Reading Mutations at an Antibody Interface: An Fv Against Acyl-CoA from Bacteroidota

The target is the protein listed as Acyl-CoA, from an unclassified member of the Bacteroidota; the sequence shown may be one domain of it.

Target sequence: MLNDRQILFGGNILKWMDEVAYITATRLLKQGVVTISVGNINFIKPFGLGDIIELIGNVTKIGSVKVEVSVMAYRESTETGLKEKAACAKFCFAAVDELNVPKRIDMNKIESQ

Starting antibody Fv, VH and VL, each chain numbered sequentially: VH: EVQLVESGGGLVQPGGSLRLSCAASGFTFSNDAMHWVRQAPGKGLEWVASIFPRFGKTSYADSVKGRFTISADTSKNTAYLQMNSLRAEDTAVYYCAREDFYGFSYWGQGTLVTVSS VL: DIQMTQSPSSLSASVGDRVTITCRASQSIGNELAWYQQKPGKAPKLLIYSASSLYSGVPSRFSGSRSGTDFTLTISSLQPEDFATYYCQQDYGNPLTFGQGTKVEIK

In silico complex, binder last:
């Protein structure tokens, strides 16, 4: 997963960010989703060997047919202990049923608490 | 900017056919649900059909099932409504609309379909 | 099918008045209701989504609320540009359905 400069390839980070976005969306909706686009991708700082990686997803838009999740990736340097933003992206999902066919989001399944 | 332009309306006899087009620009066509909504003269809005072009998923109002077919050509960023076996009660202005995260945020100008002897 | 019942069918009001339009769903739809404004000869415009959220560019005098299956559109101080027909629409499930509309006229 590291290139010849011992830096994590951006594609690997983006894959993990997509997985976090998927979990964030399905946890909120209690319904399946399928990634339909990824945008606003920014690789701010490289991830190096020994860095701790933290991925945080937040639902930023929710509609009847689609959701958007913003994922921020932070790196924590084992050398300095500094935690800083290192990547971000926005993931757009279509809401689907168990056969991956579009199905409107049932707001009655989303708990208010 | 998002634009939707309907075309293909006109006068047609009962039992006839007509195909409406909705040309889209300014967004990723395949990733949004597209709808046809009609409004009979002096009446309210009625949802007719929808398509999610990426998935090919379609839905129809009961009043048009079996007679109307919604489709999309993603290479042309265009949605279509094929209307067969037209009846007088199908007379309306037909709007296409894009459903995004919020609702039907963008509408075309409408195209008039008149079904009359 | 989910029926949306709007009231009143029409109303007359003066500039500056508070206007309230109601819409009742025939079943629970949560917050999955939108409000549209339509002026003669024009396509509808989205005003409120998710029952109470103001769409971008819509004046803050417009607001939406929900109590159970009853939904309310409020115009806090009616302006000349607000006379139009207003529609509620459920986006909970297919078939998508609109209320019959409320025509707002200036006295």
């Amino acid at each position: 997963m590291l290139n010849d400069r011992q830096i994590l390839f951006g594609g690997n980070i983006l894959k993990w960010m997509d997985e976090v976005a998927y979990i964030t969306a399905t946890r909120l909706l209690k319904q399946g989703v399928v990634t339909i686009s990824v945008g606003n991708i920014n690789f701010i700082k490289p991830f190096g060997l020994g860095d701790i990686i933290e991925l945080i997803g937040n639902v930023t838009k929710i509609g009847s047919v689609k959701v958007e999740v913003s994922v921020m990736a932070y790196r924590e340097s084992t050398e300095t202990g500094l935690k800083e933003k290192a990547a971000c992206a926005k993931f757009c999902f279509a809401a689907v049923d168990e056969l991956n066919v579009p199905k409107r989001i049932d707001m009655n399944k989303i708990e208010s608490q | 900017e998002v634009q939707l332009v309907e075309s293909g309306g006109g006068l047609v006899q009962p039992g006839g056919s007509l195909r409406l087009s909705c040309a889209a620009s300014g967004f990723t066509f395949s990733n949004d649900a597209m709808h046809w909504v009609r409004q009979a003269p002096g009446k309210g809005l009625e949802w007719v059909a929808s398509i999610f072009p990426r998935f090919g998923k379609t839905s129809y109002a009961d009043s048009v099932k079996g007679r109307f077919t919604i489709s999309a050509d993603t290479s042309k960023n265009t949605a279509y409504l094929q209307m067969n076996s037209l009846r007088a009660e199908d007379t309306a202005v037909y709007y296409c609309a894009r459903e995004d995260f919020y609702g039907f945020s963008y509408w075309g100008q409408g195209t008039l379909v008149t079904v009359s002897s | 099918d989910i029926q949306m019942t709007q009231s009143p069918s029409s109303l007359s009001a003066s500039v500056g008045d508070r206007v309230t339009i109601t819409c009742r769903a025939s079943q629970s739809i949560g917050n999955e209701l939108a409000w549209y404004q339509q002026k003669p000869g024009k396509a509808p415009k989205l005003l409120i989504y998710s029952a109470s959220s103001l769409y971008s560019g819509v004046p803050s005098r417009f607001s939406g609320s929900r109590s159970g299956t009853d939904f309310t559109l409020t115009i806090s101080s009616l302006q000349p540009e607000d006379f139009a027909t207003y529609y509620c629409q459920q986006d909970y499930g297919n078939p998508l359905t609109f209320g019959q509309g409320t025509k707002v006229e200036i006295k």

All structures here are computer models, and every effect on binding is estimated from such models, not measured in a laboratory.

What happens when two small residues in CDR-L1 are replaced, with p.Ser28Asn and p.Gly30Lys together in VL? This mutant is predicted to be deleterious, so the parent sequence stays as it is. In the parent, both residues only graze the target's Asn108. Asn28 loses even that, while Lys30 gains packing against Met107 and Asn108. The added contact does not bring a predicted benefit, and the contacts alone do not explain why.

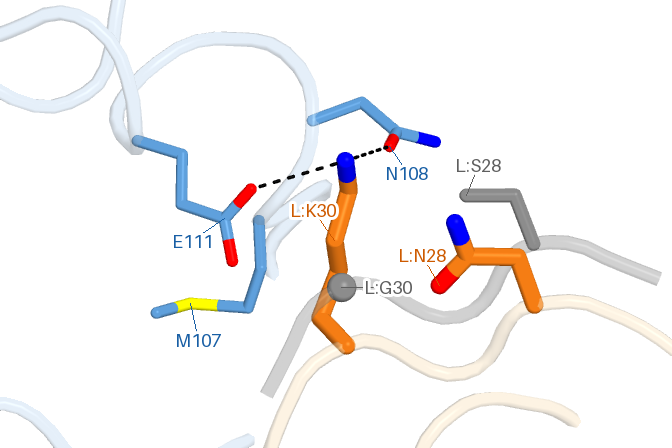
VL p.Ser28Asn and p.Gly30Lys near target Met107, Asn108 and Glu111, with old side chains gray, new ones orange and target residues blue. Each close-up shows one of several predicted models, with close polar atoms joined by dashes; only those that persist from model to model count as bonds in the text.

In CDR-L3, Asn94 of VL sits at the edge of the target's Arg104. What does p.Asn94Tyr do there? The mutation is predicted to be beneficial, and the mutant becomes the new parent sequence. Asn94 makes only marginal contact, whereas Tyr94 both hydrogen-bonds to Arg104 and packs on it. A likely reason is that tyrosine offers a broad aromatic face and a polar hydroxyl in one side chain, and a long, charged arginine can use both.

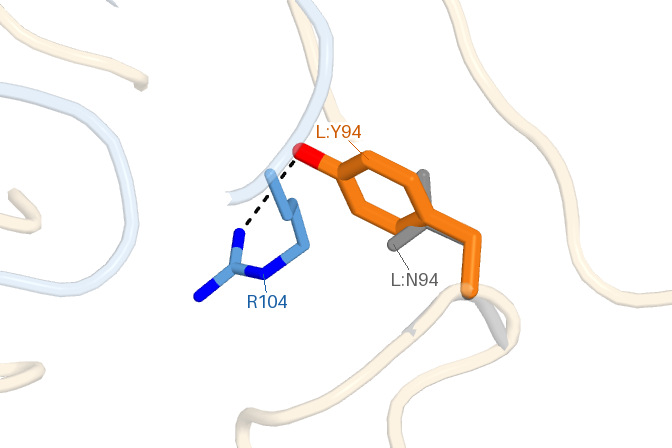
VL p.Asn94Tyr beside target Arg104.

The next mutant changes both chains: p.Ala33Glu in CDR-H1 of VH and p.Tyr92Ser in CDR-L3 of VL. How does the pair fare? Together they are predicted to be beneficial, and both are carried forward. Ala33 has no steady contact with the target, while Glu33 forms a salt bridge with Arg104. Tyr92 gives up a hydrogen bond to Asp106 and its packing there, and Ser92 merely grazes Arg104. The new pairing of opposite charges may outweigh what is lost, but the two mutations are not tested apart.

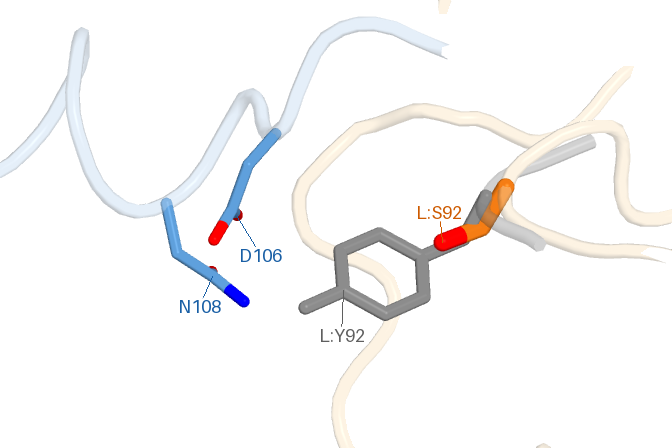
VL p.Tyr92Ser near target Asp106 and Asn108.

Phe101 in CDR-H3 of VH lies against Lys61, Lys66, Val67, Glu68 and Cys92 of the target. Can proline stand in, as p.Phe101Pro? This mutation is predicted to be strongly deleterious, and the parent sequence is kept. The model cannot place Pro101 reliably, so there are no new contacts to compare. Proline is smaller and has no aromatic ring, which probably leaves much of the phenylalanine's surface unreplaced.

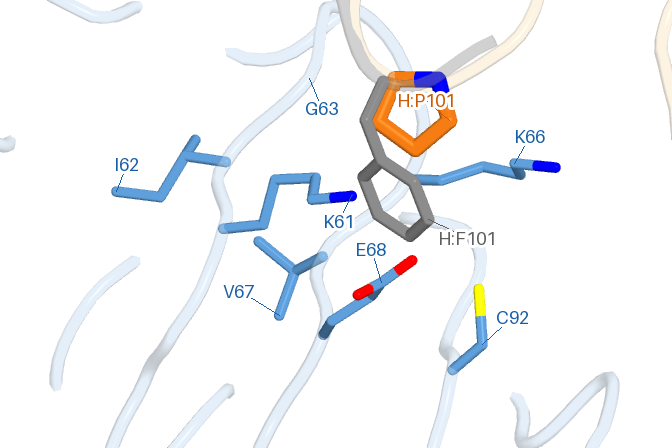
VH p.Phe101Pro near target Lys61, Lys66, Val67, Glu68 and Cys92.

What if p.Asn31Asp in CDR-H1 of VH is joined by p.Leu96Trp in CDR-L3 of VL? The double mutant is predicted to be strongly deleterious and is not carried forward. Asn31 uses its side chain to hydrogen-bond to the backbone of the target's Ile36; Asp31 still packs on Ile36 but loses that bond, and its own backbone now bonds to Lys66. Trp96 packs on Arg104, as Leu96 does. Elsewhere, VL Asp91 lets go of Ser64. Neither mutation can be blamed individually, and the listed contacts do not account for so large a drop.

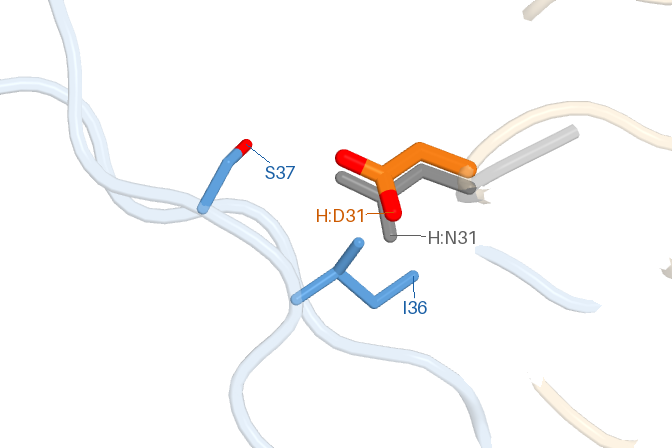
VH p.Asn31Asp near target Ile36 and Ser37.

Back at VH position 101, what remains if the side chain is removed altogether, by p.Phe101Gly? The mutant is predicted to be deleterious, leaving the parent sequence in place. Gly101 only brushes Lys61, Gly63 and Lys66. Neighbouring Tyr102 begins to pack on Lys61, but this does not make up the difference. The simplest inference is that glycine has no side chain with which to cover the surface that Phe101 occupies.

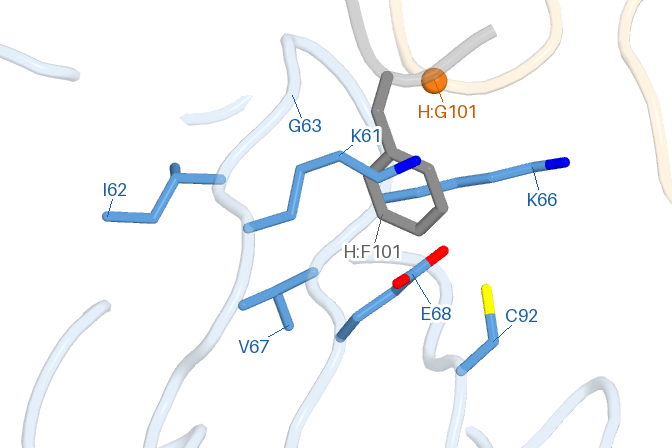
VH p.Phe101Gly near target Lys61, Gly63, Lys66, Val67, Glu68 and Cys92.

Does the same spot accept a greasy residue without a ring? Here VH p.Phe101Ile is combined with VL p.Asp91Gly in CDR-L3. The pair is predicted to be neutral, and the parent sequence is retained. Ile101 still packs on Lys61, Lys66, Val67 and Glu68, missing only Cys92. Gly91 lacks the side chain through which Asp91 reaches Ser64, though its backbone bonds to both Ser64 and Arg104. Isoleucine's bulk and hydrophobic character may preserve most of what phenylalanine supplies, but the partner mutation clouds that reading.

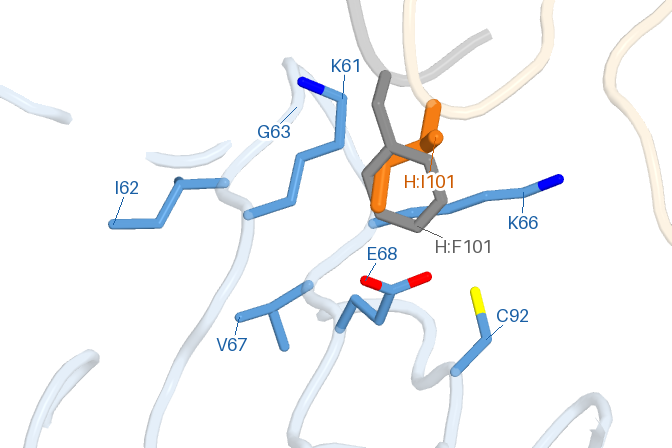
VH p.Phe101Ile near target Lys61, Lys66, Val67, Glu68 and Cys92.

What if VL Asp91 becomes a larger, uncharged residue through p.Asp91Leu? Taken alone, this mutation is predicted to be beneficial, and Leu91 enters the parent sequence. Asp91 hydrogen-bonds to Ser64 and packs on it, and its backbone bonds to Arg104. With Leu91, only the backbone bond to Arg104 persists. The improvement therefore comes despite fewer direct contacts, and the contacts do not explain it.

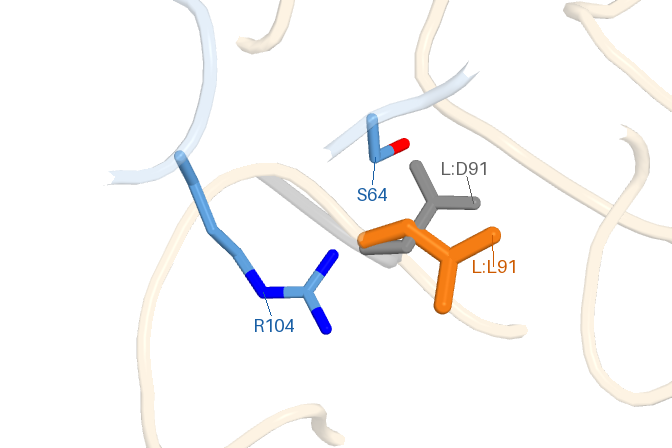
VL p.Asp91Leu near target Ser64 and Arg104.

Glu99 in CDR-H3 of VH forms a salt bridge with the target's Arg104. Can an aromatic side chain do the job instead, with p.Glu99Tyr? The mutant is predicted to be strongly deleterious, and Glu99 stays. Tyr99 turns to Ser64, packing on it and hydrogen-bonding to both its side chain and its backbone, but the salt bridge is gone. It seems that losing a negative charge opposite Arg104 costs more than those polar contacts return.

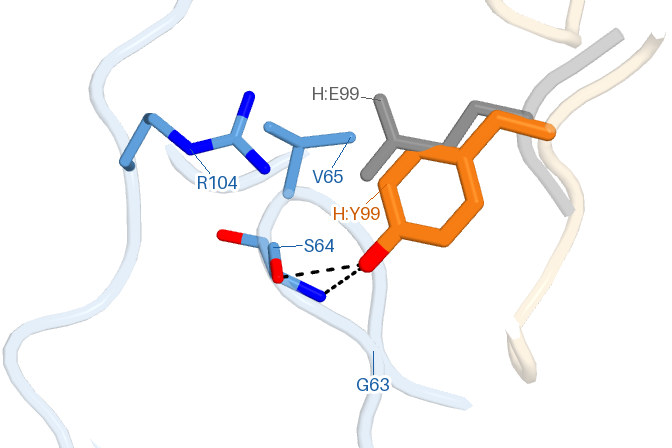
VH p.Glu99Tyr near target Gly63, Ser64, Val65 and Arg104.

CDR-H2 of VH carries two basic residues at the interface, Arg54 and Lys57. How does it behave with p.Arg54Trp and p.Lys57Ile? These mutations are jointly predicted to be deleterious, and the parent sequence does not change. Arg54 hydrogen-bonds to the backbone of Ile36 and packs on that residue; Trp54 packs on Val34 and Ile36 without the bond. Ile57 keeps the packing of Lys57 on Val101 and Pro102. Loss of the arginine's polar contact may contribute, but the two mutations are not separated.

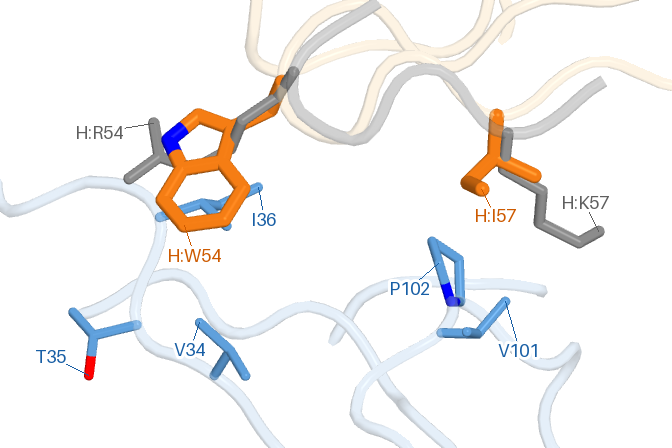
VH p.Arg54Trp and p.Lys57Ile near target Val34, Ile36, Val101 and Pro102.

What follows from changing three positions at once: VH p.Phe52Ile in CDR-H2, with VL p.Leu91Val and p.Tyr94Arg in CDR-L3? This triple mutant is predicted to be strongly deleterious, so none of it is kept. In the parent, Phe52 packs on Ala94 and Pro102, Leu91 makes a backbone bond to Arg104, and Tyr94 bonds to and packs on Arg104. The model places none of the three new residues reliably. Arg94 would bring a second positive charge towards Arg104, a plausible handicap, though the share of each mutation is unknown.

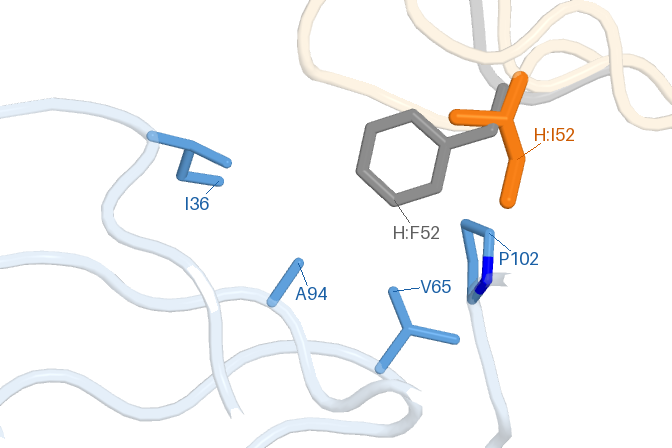
VH p.Phe52Ile near target Ile36, Val65, Ala94 and Pro102.

Could polar chemistry serve instead? Another triple mutant joins VH p.Phe101Asn to VL p.Leu91Val and p.Leu96Glu. The prediction is again strongly deleterious, and the parent sequence stands. Asn101 hydrogen-bonds to Glu68 and packs on Lys61, Gly63 and Lys66, but no longer covers Val67 or Cys92. Val91 keeps the backbone bond to Arg104, and Glu96 replaces leucine's packing on Arg104 with a salt bridge. Even that favorable charge pairing does not rescue the combination; lost hydrophobic cover at position 101 is one possible cause.

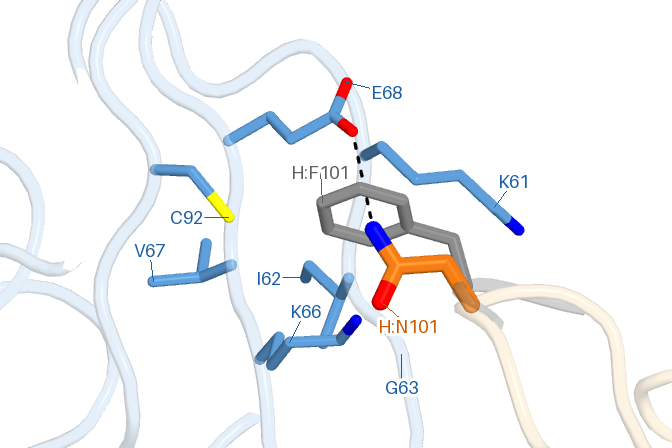
VH p.Phe101Asn near target Lys61, Gly63, Lys66, Val67, Glu68 and Cys92.

What is the effect of VH p.Ser30Asp in CDR-H1 with VL p.Gly30Ser in CDR-L1 and p.Ser92Tyr in CDR-L3, the last restoring the starting residue? As a set, they are predicted to be beneficial, and all three join the parent sequence. VH Asp30 has no steady target contact, as with Ser30 before it. VL Ser30 packs on Met107 and Asn108, hydrogen-bonds to Glu111, and makes a backbone bond to Asn108. Tyr92 bonds to and packs on Asp106 and Asn108. The small hydroxyl and the larger aromatic probably suit this polar patch, but their contributions cannot be divided.

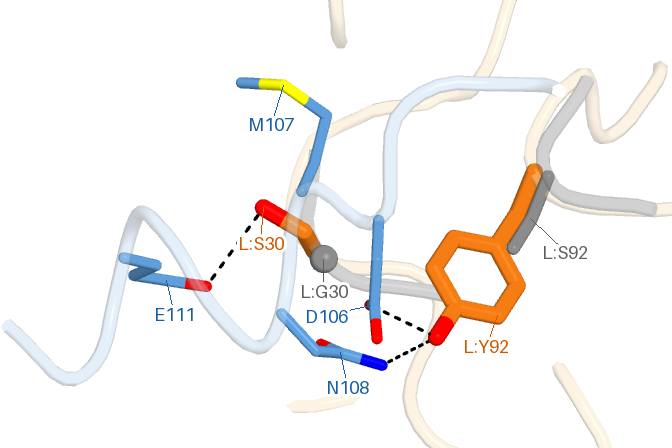
VL p.Gly30Ser and p.Ser92Tyr near target Asp106, Met107, Asn108 and Glu111.

Is a small hydroxyl side chain enough at VH position 101, as p.Phe101Ser? This mutation is predicted to be deleterious, and Phe101 is retained. Ser101 packs on Lys61 alone, giving up Lys66, Val67, Glu68 and Cys92, while Phe55 also loses Val34. Serine is probably too small and too polar to replace the phenylalanine.

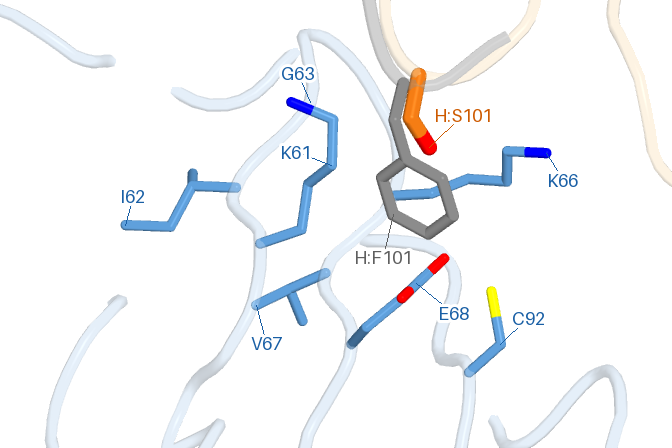
VH p.Phe101Ser near target Lys61, Lys66, Val67, Glu68 and Cys92.

Histidine keeps a ring but is more polar. How does VH p.Phe101His perform alongside VL p.Ser30Asn and p.Tyr94Thr? The trio is predicted to be strongly deleterious and is set aside. His101 packs only on Lys61 and Lys66. Asn30 still reaches Met107 and Glu111 but loses Asn108, and Thr94 hardly meets Arg104, where Tyr94 bonds and packs. Reduced coverage at several points fits the result, without showing which mutation matters most.

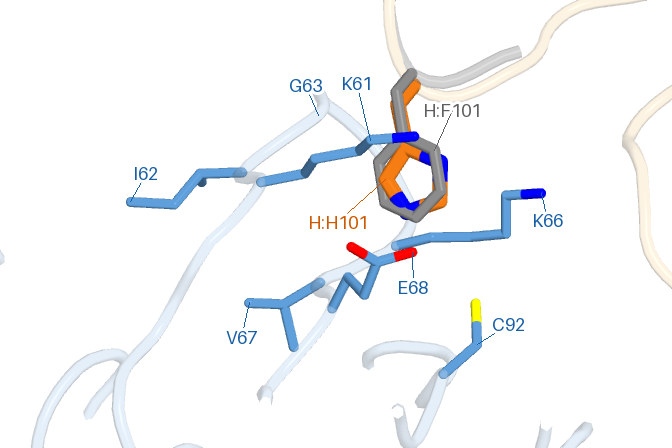
VH p.Phe101His near target Lys61, Lys66, Val67, Glu68 and Cys92.

Finally, what does VH p.Asn31Asp do without a partner? By itself it is predicted to be neutral, and the parent sequence keeps Asn31. Asp31 loses the side-chain hydrogen bond to the backbone of Ile36 but still packs there, and its backbone bond to Lys66 remains. Those surviving contacts may be enough to hold the prediction level.

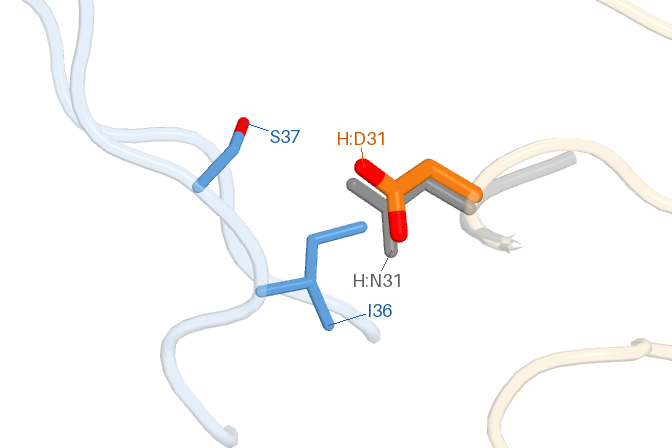
VH p.Asn31Asp near target Ile36 and Ser37.

The best design is thus the parent sequence left after this last comparison. It carries p.Ser30Asp and p.Ala33Glu in VH, and p.Gly30Ser, p.Asp91Leu and p.Asn94Tyr in VL. Relative to the start, the combined changes are predicted to be strongly beneficial.

Final antibody Fv, VH and VL: VH: EVQLVESGGGLVQPGGSLRLSCAASGFTFDNDEMHWVRQAPGKGLEWVASIFPRFGKTSYADSVKGRFTISADTSKNTAYLQMNSLRAEDTAVYYCAREDFYGFSYWGQGTLVTVSS VL: DIQMTQSPSSLSASVGDRVTITCRASQSISNELAWYQQKPGKAPKLLIYSASSLYSGVPSRFSGSRSGTDFTLTISSLQPEDFATYYCQQLYGYPLTFGQGTKVEIK

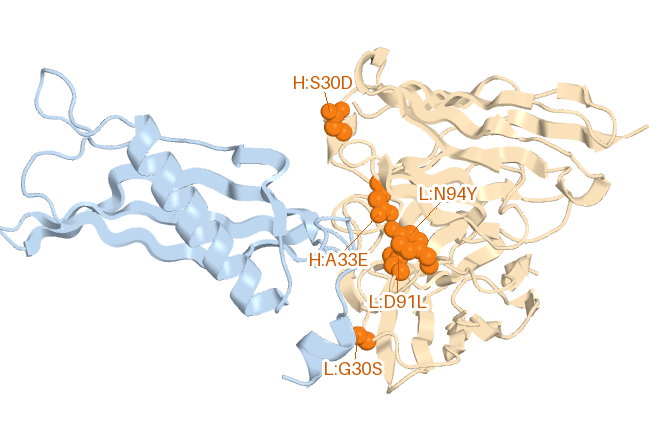
The whole final complex, with the target pale blue, the binder pale orange, and side chains that differ from the start as orange spheres.

What, then, do the predictions favor against this target? At VH position 101, they favor a large hydrophobic side chain over Lys61, Lys66, Val67, Glu68 and Cys92. Phenylalanine is the safest choice; isoleucine is tolerated in one pair, while proline, glycine and serine each fail alone. Around the target's Arg104, they favor negative charge from VH Glu99, with Glu33 as a probable helper, and an aromatic residue at VL 94. An arginine or threonine at VL 94 appears only in losing combinations.

At VL 91, leucine is favored over aspartate, for reasons the contacts leave open. Serine at VL 30 and tyrosine at VL 92 look suited to the patch formed by Asp106, Met107, Asn108 and Glu111, although their support comes from a group of mutations, and serine at 92 also appears in a beneficial pair. In CDR-H2, it is prudent to keep Phe52, Arg54 and Lys57, whose replacements are tested only in losing groups. VH 31 accepts either asparagine or aspartate. Above all, the predictions warn against trading the hydrophobic cover of Phe101 or the charge of Glu99 for a few new polar contacts.